# Changing a minibinder against a four helix bundle protein

The target is a four helix bundle protein from Bacteria candidate phyla.

Target sequence: MKVDDLIVYNKLFNLAIEIHYLTLEFPKYELYEIGSQLRRSSNSAPANLAEGFGNKYTKIYSISISRAQGEIRETVHHLKIAHRKSYLEKERLNYFLDQYDECGRMLYSLNLSILKKKNKSDS

Starting binder and first baseline: ETVYDLLKRNGVKGVDESDLSGKDAAIVKAALQFMANFDDPDDEVTFFINDTYELARNPKTKELELRKKQ

Predicted starting complex, target first:
């Protein structure tokens, strides 16, 4: 299986694309401010998964998942700020919050399952 | 397709007694994908669905089971 097949990776990838186009709706002076921060953090979430995916050393893969979770939290933070600055309306904010919450639950379960997994071939 | 139908067509046992709903569909799909990636019959693999359920492979039959967490 390749990382491109991973369900949560694809969700995070598509969300990063949606965030990219969202930030283009912001005032021009935000392009390199909150817009840049949002594009960076949203893109970093799936990038961290790609970096650690398939690593037979479960600790390394687990660290990459934890980093992706951190990037999700940072993206949510910036989205909340953007809403308070009136750059996106409440319904769009809630859409992103719901999508990222779902991804966060998937990453939590994935991480626990990887750390709990026992393989005879790992010995 | 319901979460029930998704689990049943993937051969998961113990589904009839579950109260999983449509809100669980995404995590259930992720769980099934995880289990498919670790199909070695000797692997002890589980995937947490929520606070109530987990998906696991029966080590004797090699079948997937939905287990209620205690």

All structures and shifts in binding here are computed predictions, unconfirmed by measurement.

## Design 1: D42Y

Q: Is D42Y predicted to give the target a stronger partner than the baseline?

A: No, a far weaker one. In a binder loop, D42 forms a salt bridge with target K120. Tyrosine replaces that negative charge with a bulky ring, which may not suit the loop, but the variant cannot be placed reliably.

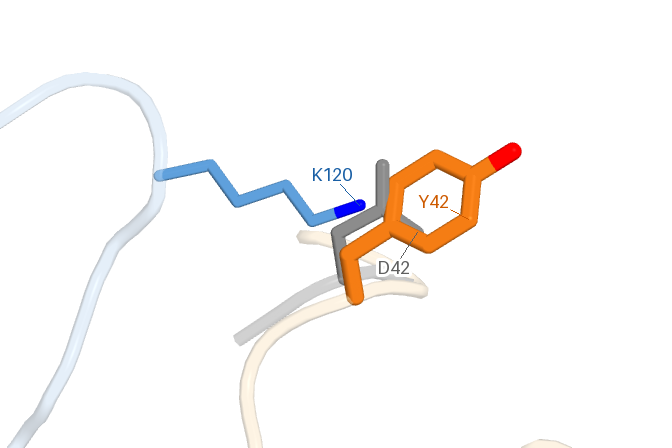
D42Y laid onto the earlier pose, with the old side chain gray, the new one orange and target K120 blue. The close-ups each come from a single predicted structure, whose polar contacts are dashed; the text goes by what most predictions agree on, which may be fewer bonds.

## Design 2: F47V

Q: How does F47V compare with the baseline in predicted affinity?

A: It falls far short. F47, on the binder's first strand, rests against target S109, L110 and S113. With valine, no dependable binding position emerges. Its short, branched side chain probably cannot reach far enough toward this helix.

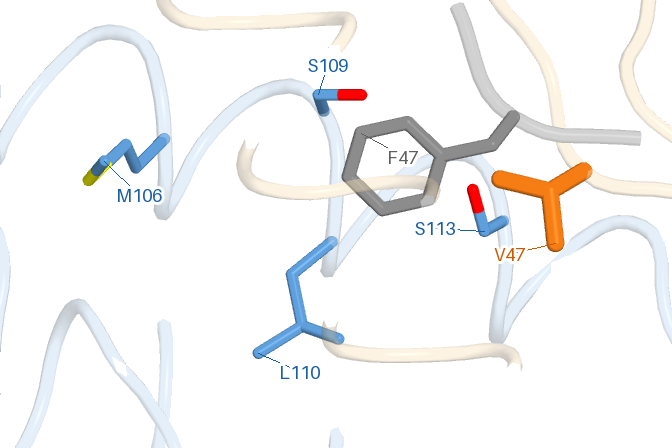
F47V beside target M106, S109, L110 and S113.

## Design 3: Q33I

Q: Is the Q33I variant expected to bind worse?

A: Yes, much worse. Q33, on the binder's second helix, touches target M1, L6 and I7 and hydrogen-bonds to the backbone of target D5 and I7. Isoleucine's side chain cannot form these bonds, which may explain why the variant's placement is uncertain.

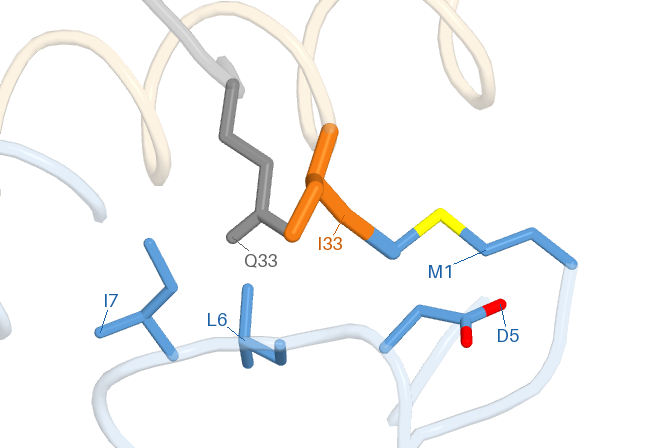
Q33I with target M1, D5, L6 and I7.

## Design 4: A26L+N37F

Q: Does A26L+N37F hold the target more tightly in the model?

A: Seemingly yes, and it becomes the baseline. Both changes lie on the binder's second helix. A26 touches only target E102, while leucine also reaches I7, K11 and M106. N37 touches target M1, while phenylalanine meets F53, G54 and Y61.

The binder shifts: its A30 gains target I7, and its F34 trades target S113 for L6 and V8. Binder D42 loses its salt bridge, and binder E44 its backbone hydrogen bond to target K118. Burying more nonpolar surface plausibly outweighs these losses, though neither change can be credited alone.

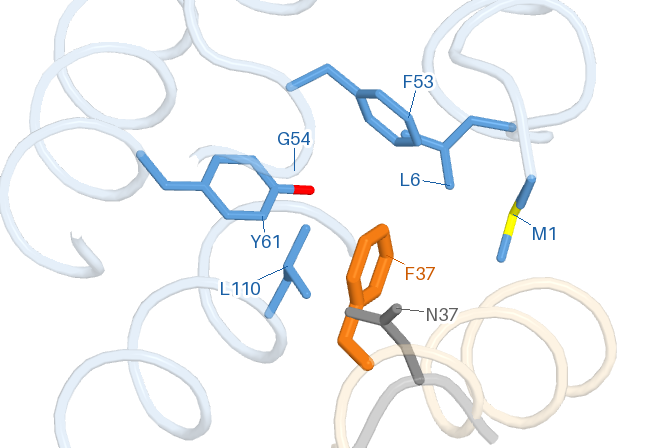
N37F near target M1, F53, G54 and Y61, with the old binder laid onto the new pose.

## Design 5: P41E

Q: Which better describes P41E: a stronger predicted binder than the baseline, or a weaker one?

A: A weaker one. The binder's loop residue P41 has no lasting target contact. Glutamate forms a salt bridge with target K117, but binder D43 loses its own bridge there, and binder F34 leaves target L6 and V8. Proline's rigidity may help position the loop.

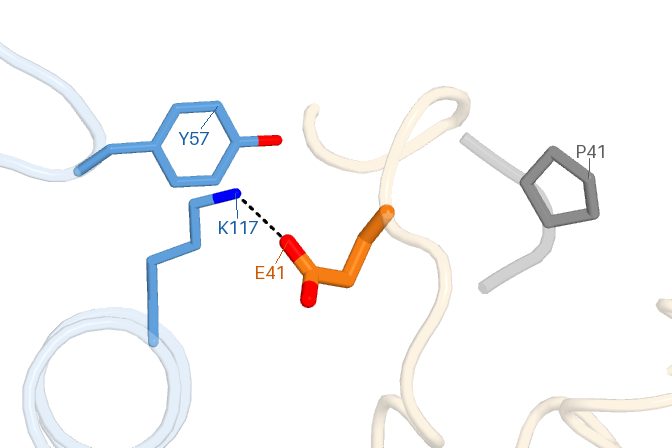
P41E near target Y57 and K117, with the old binder laid onto the new pose.

## Design 6: D43R

Q: Relative to the baseline, would D43R be expected to raise or lower binding?

A: Lower it, most likely. In the binder's loop, D43 pairs with positively charged target K117. Arginine instead hydrogen-bonds to the backbone of target I114, while binder F34, F37 and F38 lose target M106, Y61 and K117, respectively. Losing the charge pair is a likely cause.

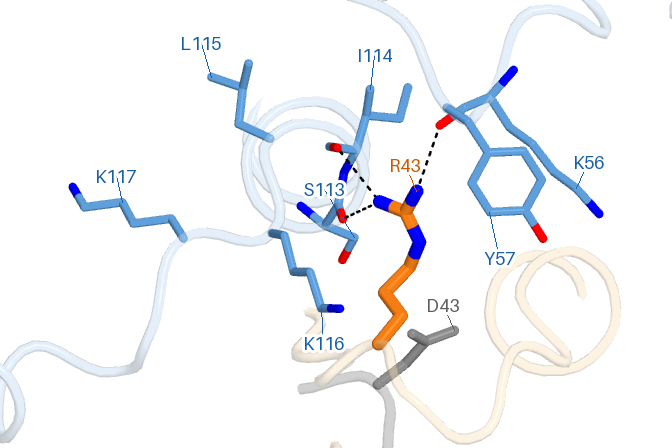
D43R among target residues including I114 and K117.

## Design 7: I49Q

Q: Does I49Q give the target a stronger predicted partner?

A: No, a much weaker one. Binder I49 sits in a loop and only grazes target R105, and the more polar glutamine variant has no trustworthy placement. So slight a contact does not explain the loss.

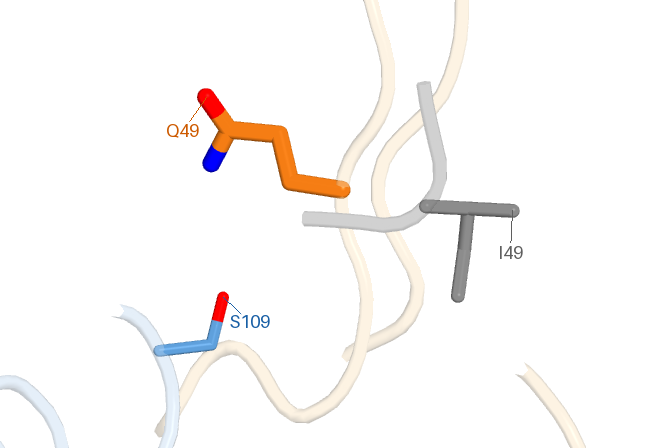
I49Q laid onto the earlier pose, near target S109.

## Design 8: F47Q

Q: How does the computed affinity of F47Q compare with the baseline's?

A: It falls far below. The binder's F47 now lies against target S109 and L110, and glutamine leaves the complex uncertain. A polar amide probably makes a poor partner for the oily side chain of target L110.

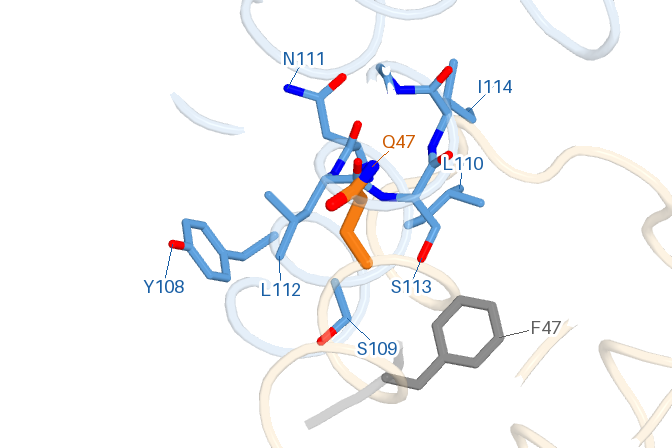
F47Q laid onto the earlier pose, along target Y108 through K116.

## Design 9: F38S

Q: Is F38S predicted to bind the target worse?

A: Yes, worse. From a binder loop, F38 covers target L110, S113, I114 and K117, whereas serine merely brushes K117. The binder moves: its F34 gains target S113 but loses L6, and its A30 loses target I7 and M106. Serine seems too small and polar to replace the ring.

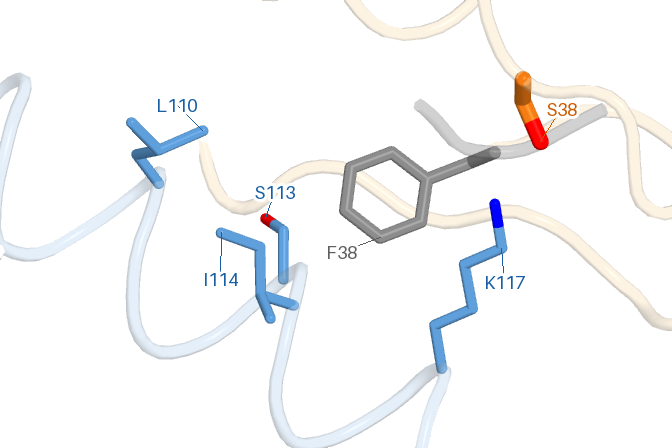
F38S with target L110, S113, I114 and K117.

## Design 10: I27V

Q: Is I27V modelled to grip the target more tightly?

A: Seemingly yes, and the change joins the baseline. On the binder's second helix, I27 contacts target M106, while valine lies against target E102. The smaller, still nonpolar side chain may let the helices fit more comfortably, though the contacts alone do not settle why.

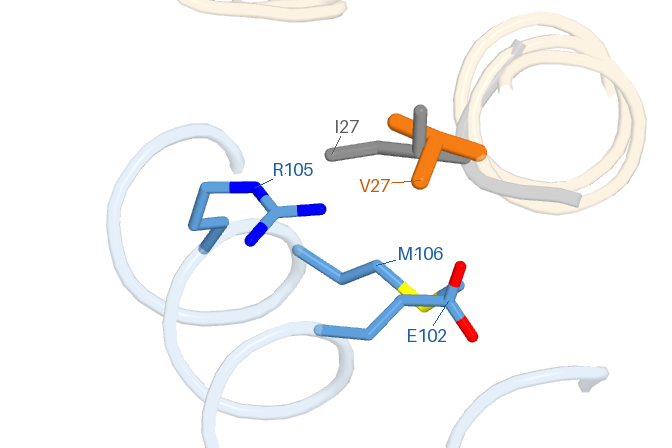
I27V beside target E102, R105 and M106.

## Design 11: F34L

Q: Is F34L a stronger or a weaker predicted binder than the baseline?

A: Neither; it is about equivalent, so F34 stays. This binder helix residue spans target L6, V8, M106 and L110, of which leucine keeps only L6. Binder L26 loses target K11 and M106, and binder F48 loses target L112. A new salt bridge from binder D51 to target R105 may compensate.

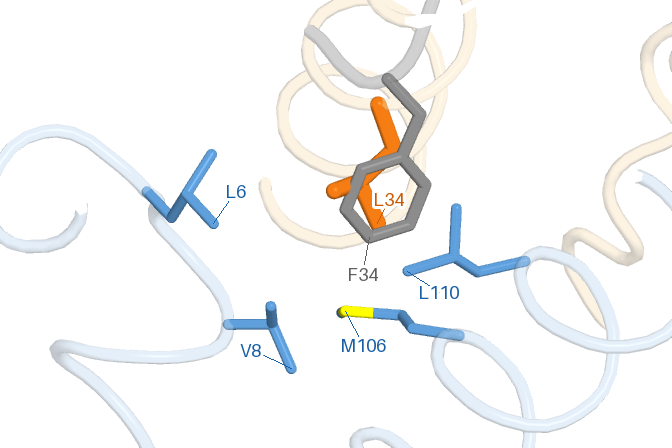
F34L with target L6, V8, M106 and L110.

## Design 12: P41E

Q: With V27 in the baseline, would P41E be expected to raise or lower binding?

A: Lower it, most likely. Where proline makes no steady contact, glutamate again pairs with target K117, and binder D43 switches its salt bridge from target K117 to K120. The added charge pairing apparently does not repay disturbing the loop.

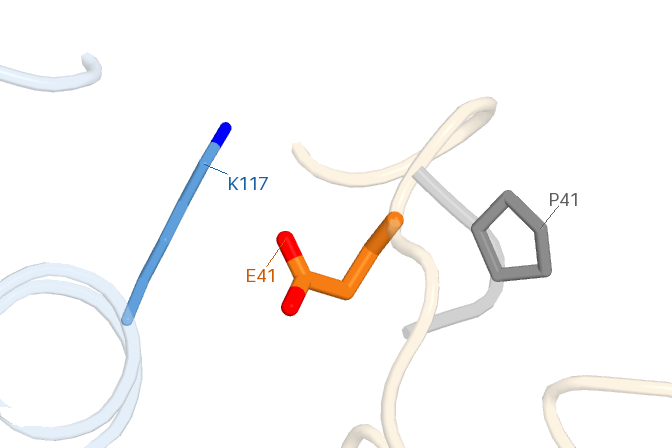
P41E beside target K117.

## Design 13: F47L

Q: Is F47L predicted to give the target a stronger partner?

A: Yes, a stronger one, and it is carried forward. On the binder's strand, leucine keeps phenylalanine's contact with target L110 but drops S109. Binder F48 gains target R105 and M106, and binder D51 forms a salt bridge with R105. Binder L26 and A30 lose target M106, and L26 also loses target K11.

Leucine reaches farther than valine and, unlike glutamine, is nonpolar. It may preserve the useful packing while letting its neighbours settle closer.

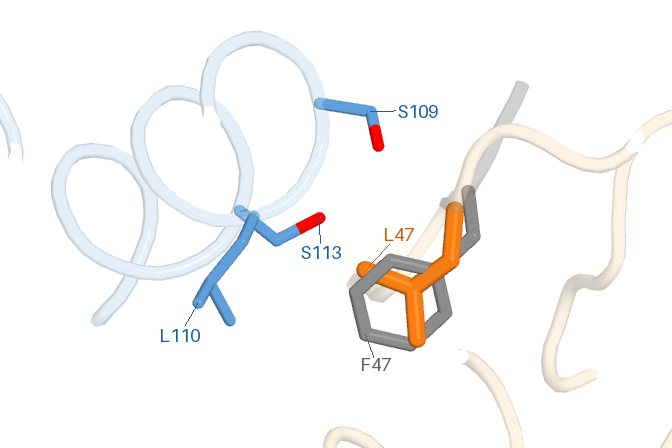
F47L against target S109, L110 and S113.

## Design 14: A30H

Q: How does A30H compare with the baseline in predicted affinity?

A: It falls far short. On the binder's second helix, A30 tucks against target I7. The histidine variant yields no reliable complex, perhaps because its ring crowds the space beside binder F34, a helical turn away.

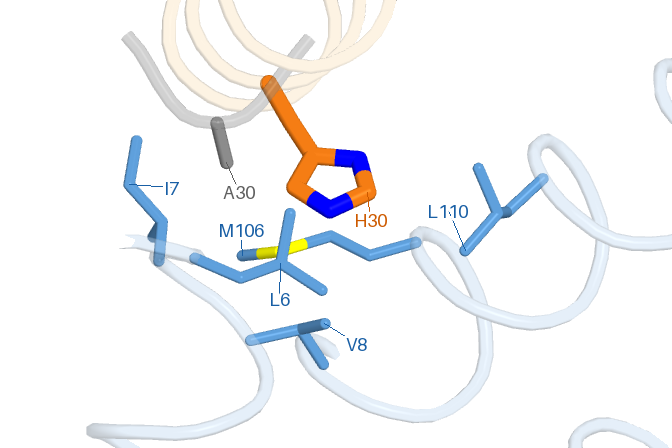
A30H near target L6, I7, V8, M106 and L110.

## Design 15: D43E

Q: Is the D43E variant expected to bind worse?

A: Yes, far worse. Glutamate still touches target K117 from the binder's loop but loses aspartate's salt bridge. Binder V27 loses target E102 and M106, and binder F37 loses target G54, although binder L26 and A30 regain contacts. The charge is unchanged, so the bridge seems to depend on side chain length too.

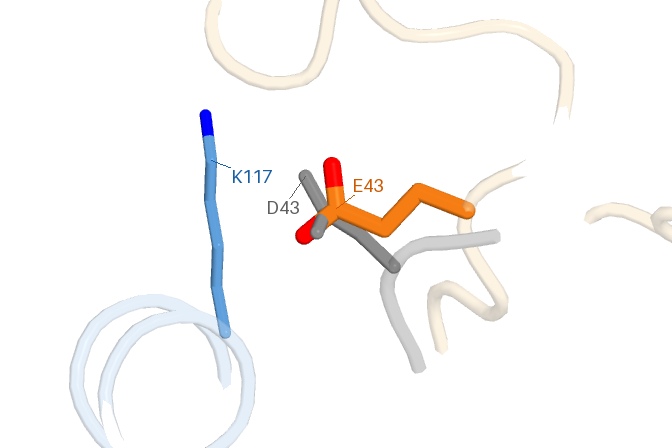
D43E beside target K117.

## Design 16: P41E

Q: With L47 in the baseline, does P41E tighten the predicted grip?

A: Seemingly not; the grip loosens greatly. Glutamate replaces the noncontacting proline but only skims target K117 and K120. Binder L26 gains target K11, E102 and M106, while binder F37 loses target G54, Y61 and I114. Across these baselines, a disturbed loop is a plausible common cause.

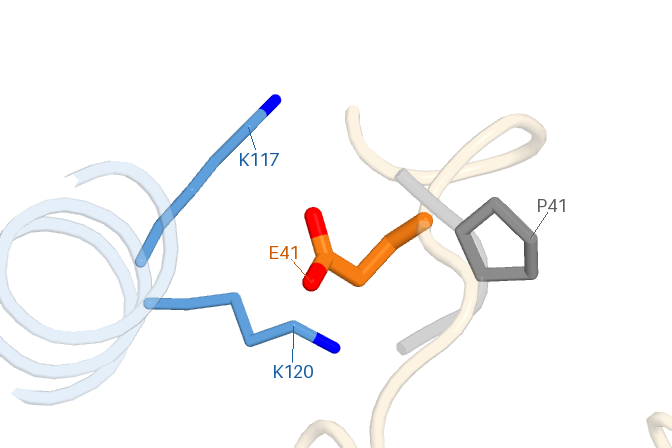
P41E near target K117 and K120.

## Design 17: A30H+F34N

Q: Is A30H+F34N predicted to be a stronger binder than the baseline, or a weaker one?

A: A weaker one. On the binder's helix, histidine extends alanine's contact with target I7 to V8 and M106. Asparagine keeps target L110 and hydrogen-bonds to Y57, but gives up phenylalanine's contacts with target L6, V8 and M106. Binder F37 loses target G54. The setback is milder than with A30H alone, suggesting that the smaller asparagine makes room for histidine.

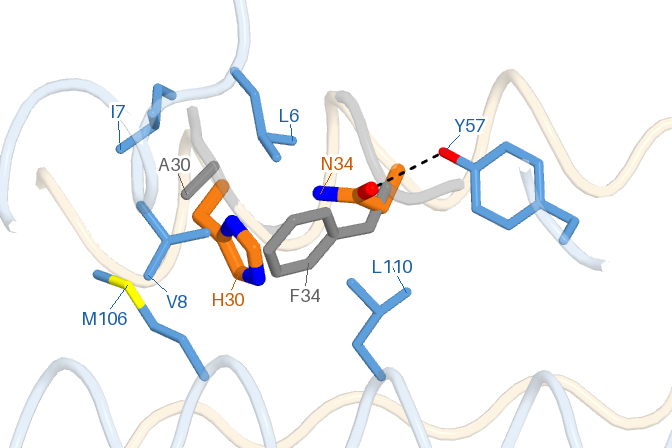
A30H+F34N with target L6, I7, V8, Y57, M106 and L110.

## The final design

The best design overall is A26L+I27V+N37F+F47L, predicted to bind far better than the start.

Final sequence: ETVYDLLKRNGVKGVDESDLSGKDALVVKAALQFMAFFDDPDDEVTLFINDTYELARNPKTKELELRKKQ

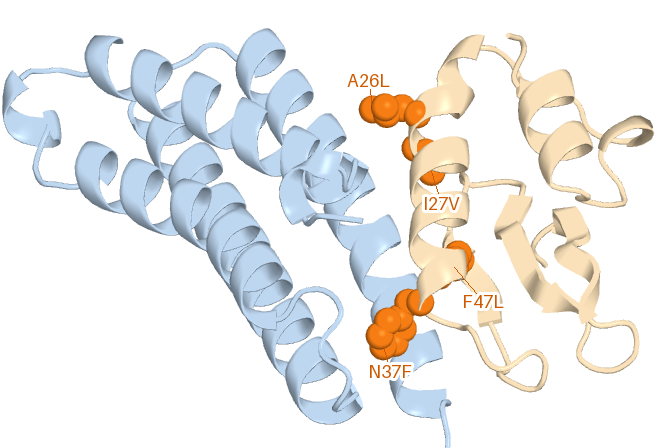
The whole final complex, with the target pale blue, the binder pale orange and the changed side chains as orange spheres.

## What this target wants

The predictions favor nonpolar binder side chains over target L6, I7, V8, M106, L110 and I114. On the binder, that means L26 and F37 (tested only together), compact V27 and A30, a large ring at F38, and leucine at 47. Position 34 accepts phenylalanine or leucine.

They also favor well-placed polar groups: binder Q33 bonding to the backbone of target D5 and I7, and binder D43 pairing with target K117. In the final model, binder E44 and D51 form salt bridges with target K116 and R105, and the backbones of binder T46 and F48 bond to target S113 and S109, though no design tests these positions.

The changes to avoid in the binder, on these predictions, are isoleucine at 33, histidine at 30, serine at 38, valine or glutamine at 47, and glutamine at 49. Its loop fares best with P41, D42 and D43 intact, even when a replacement keeps the charge or offers a new salt bridge.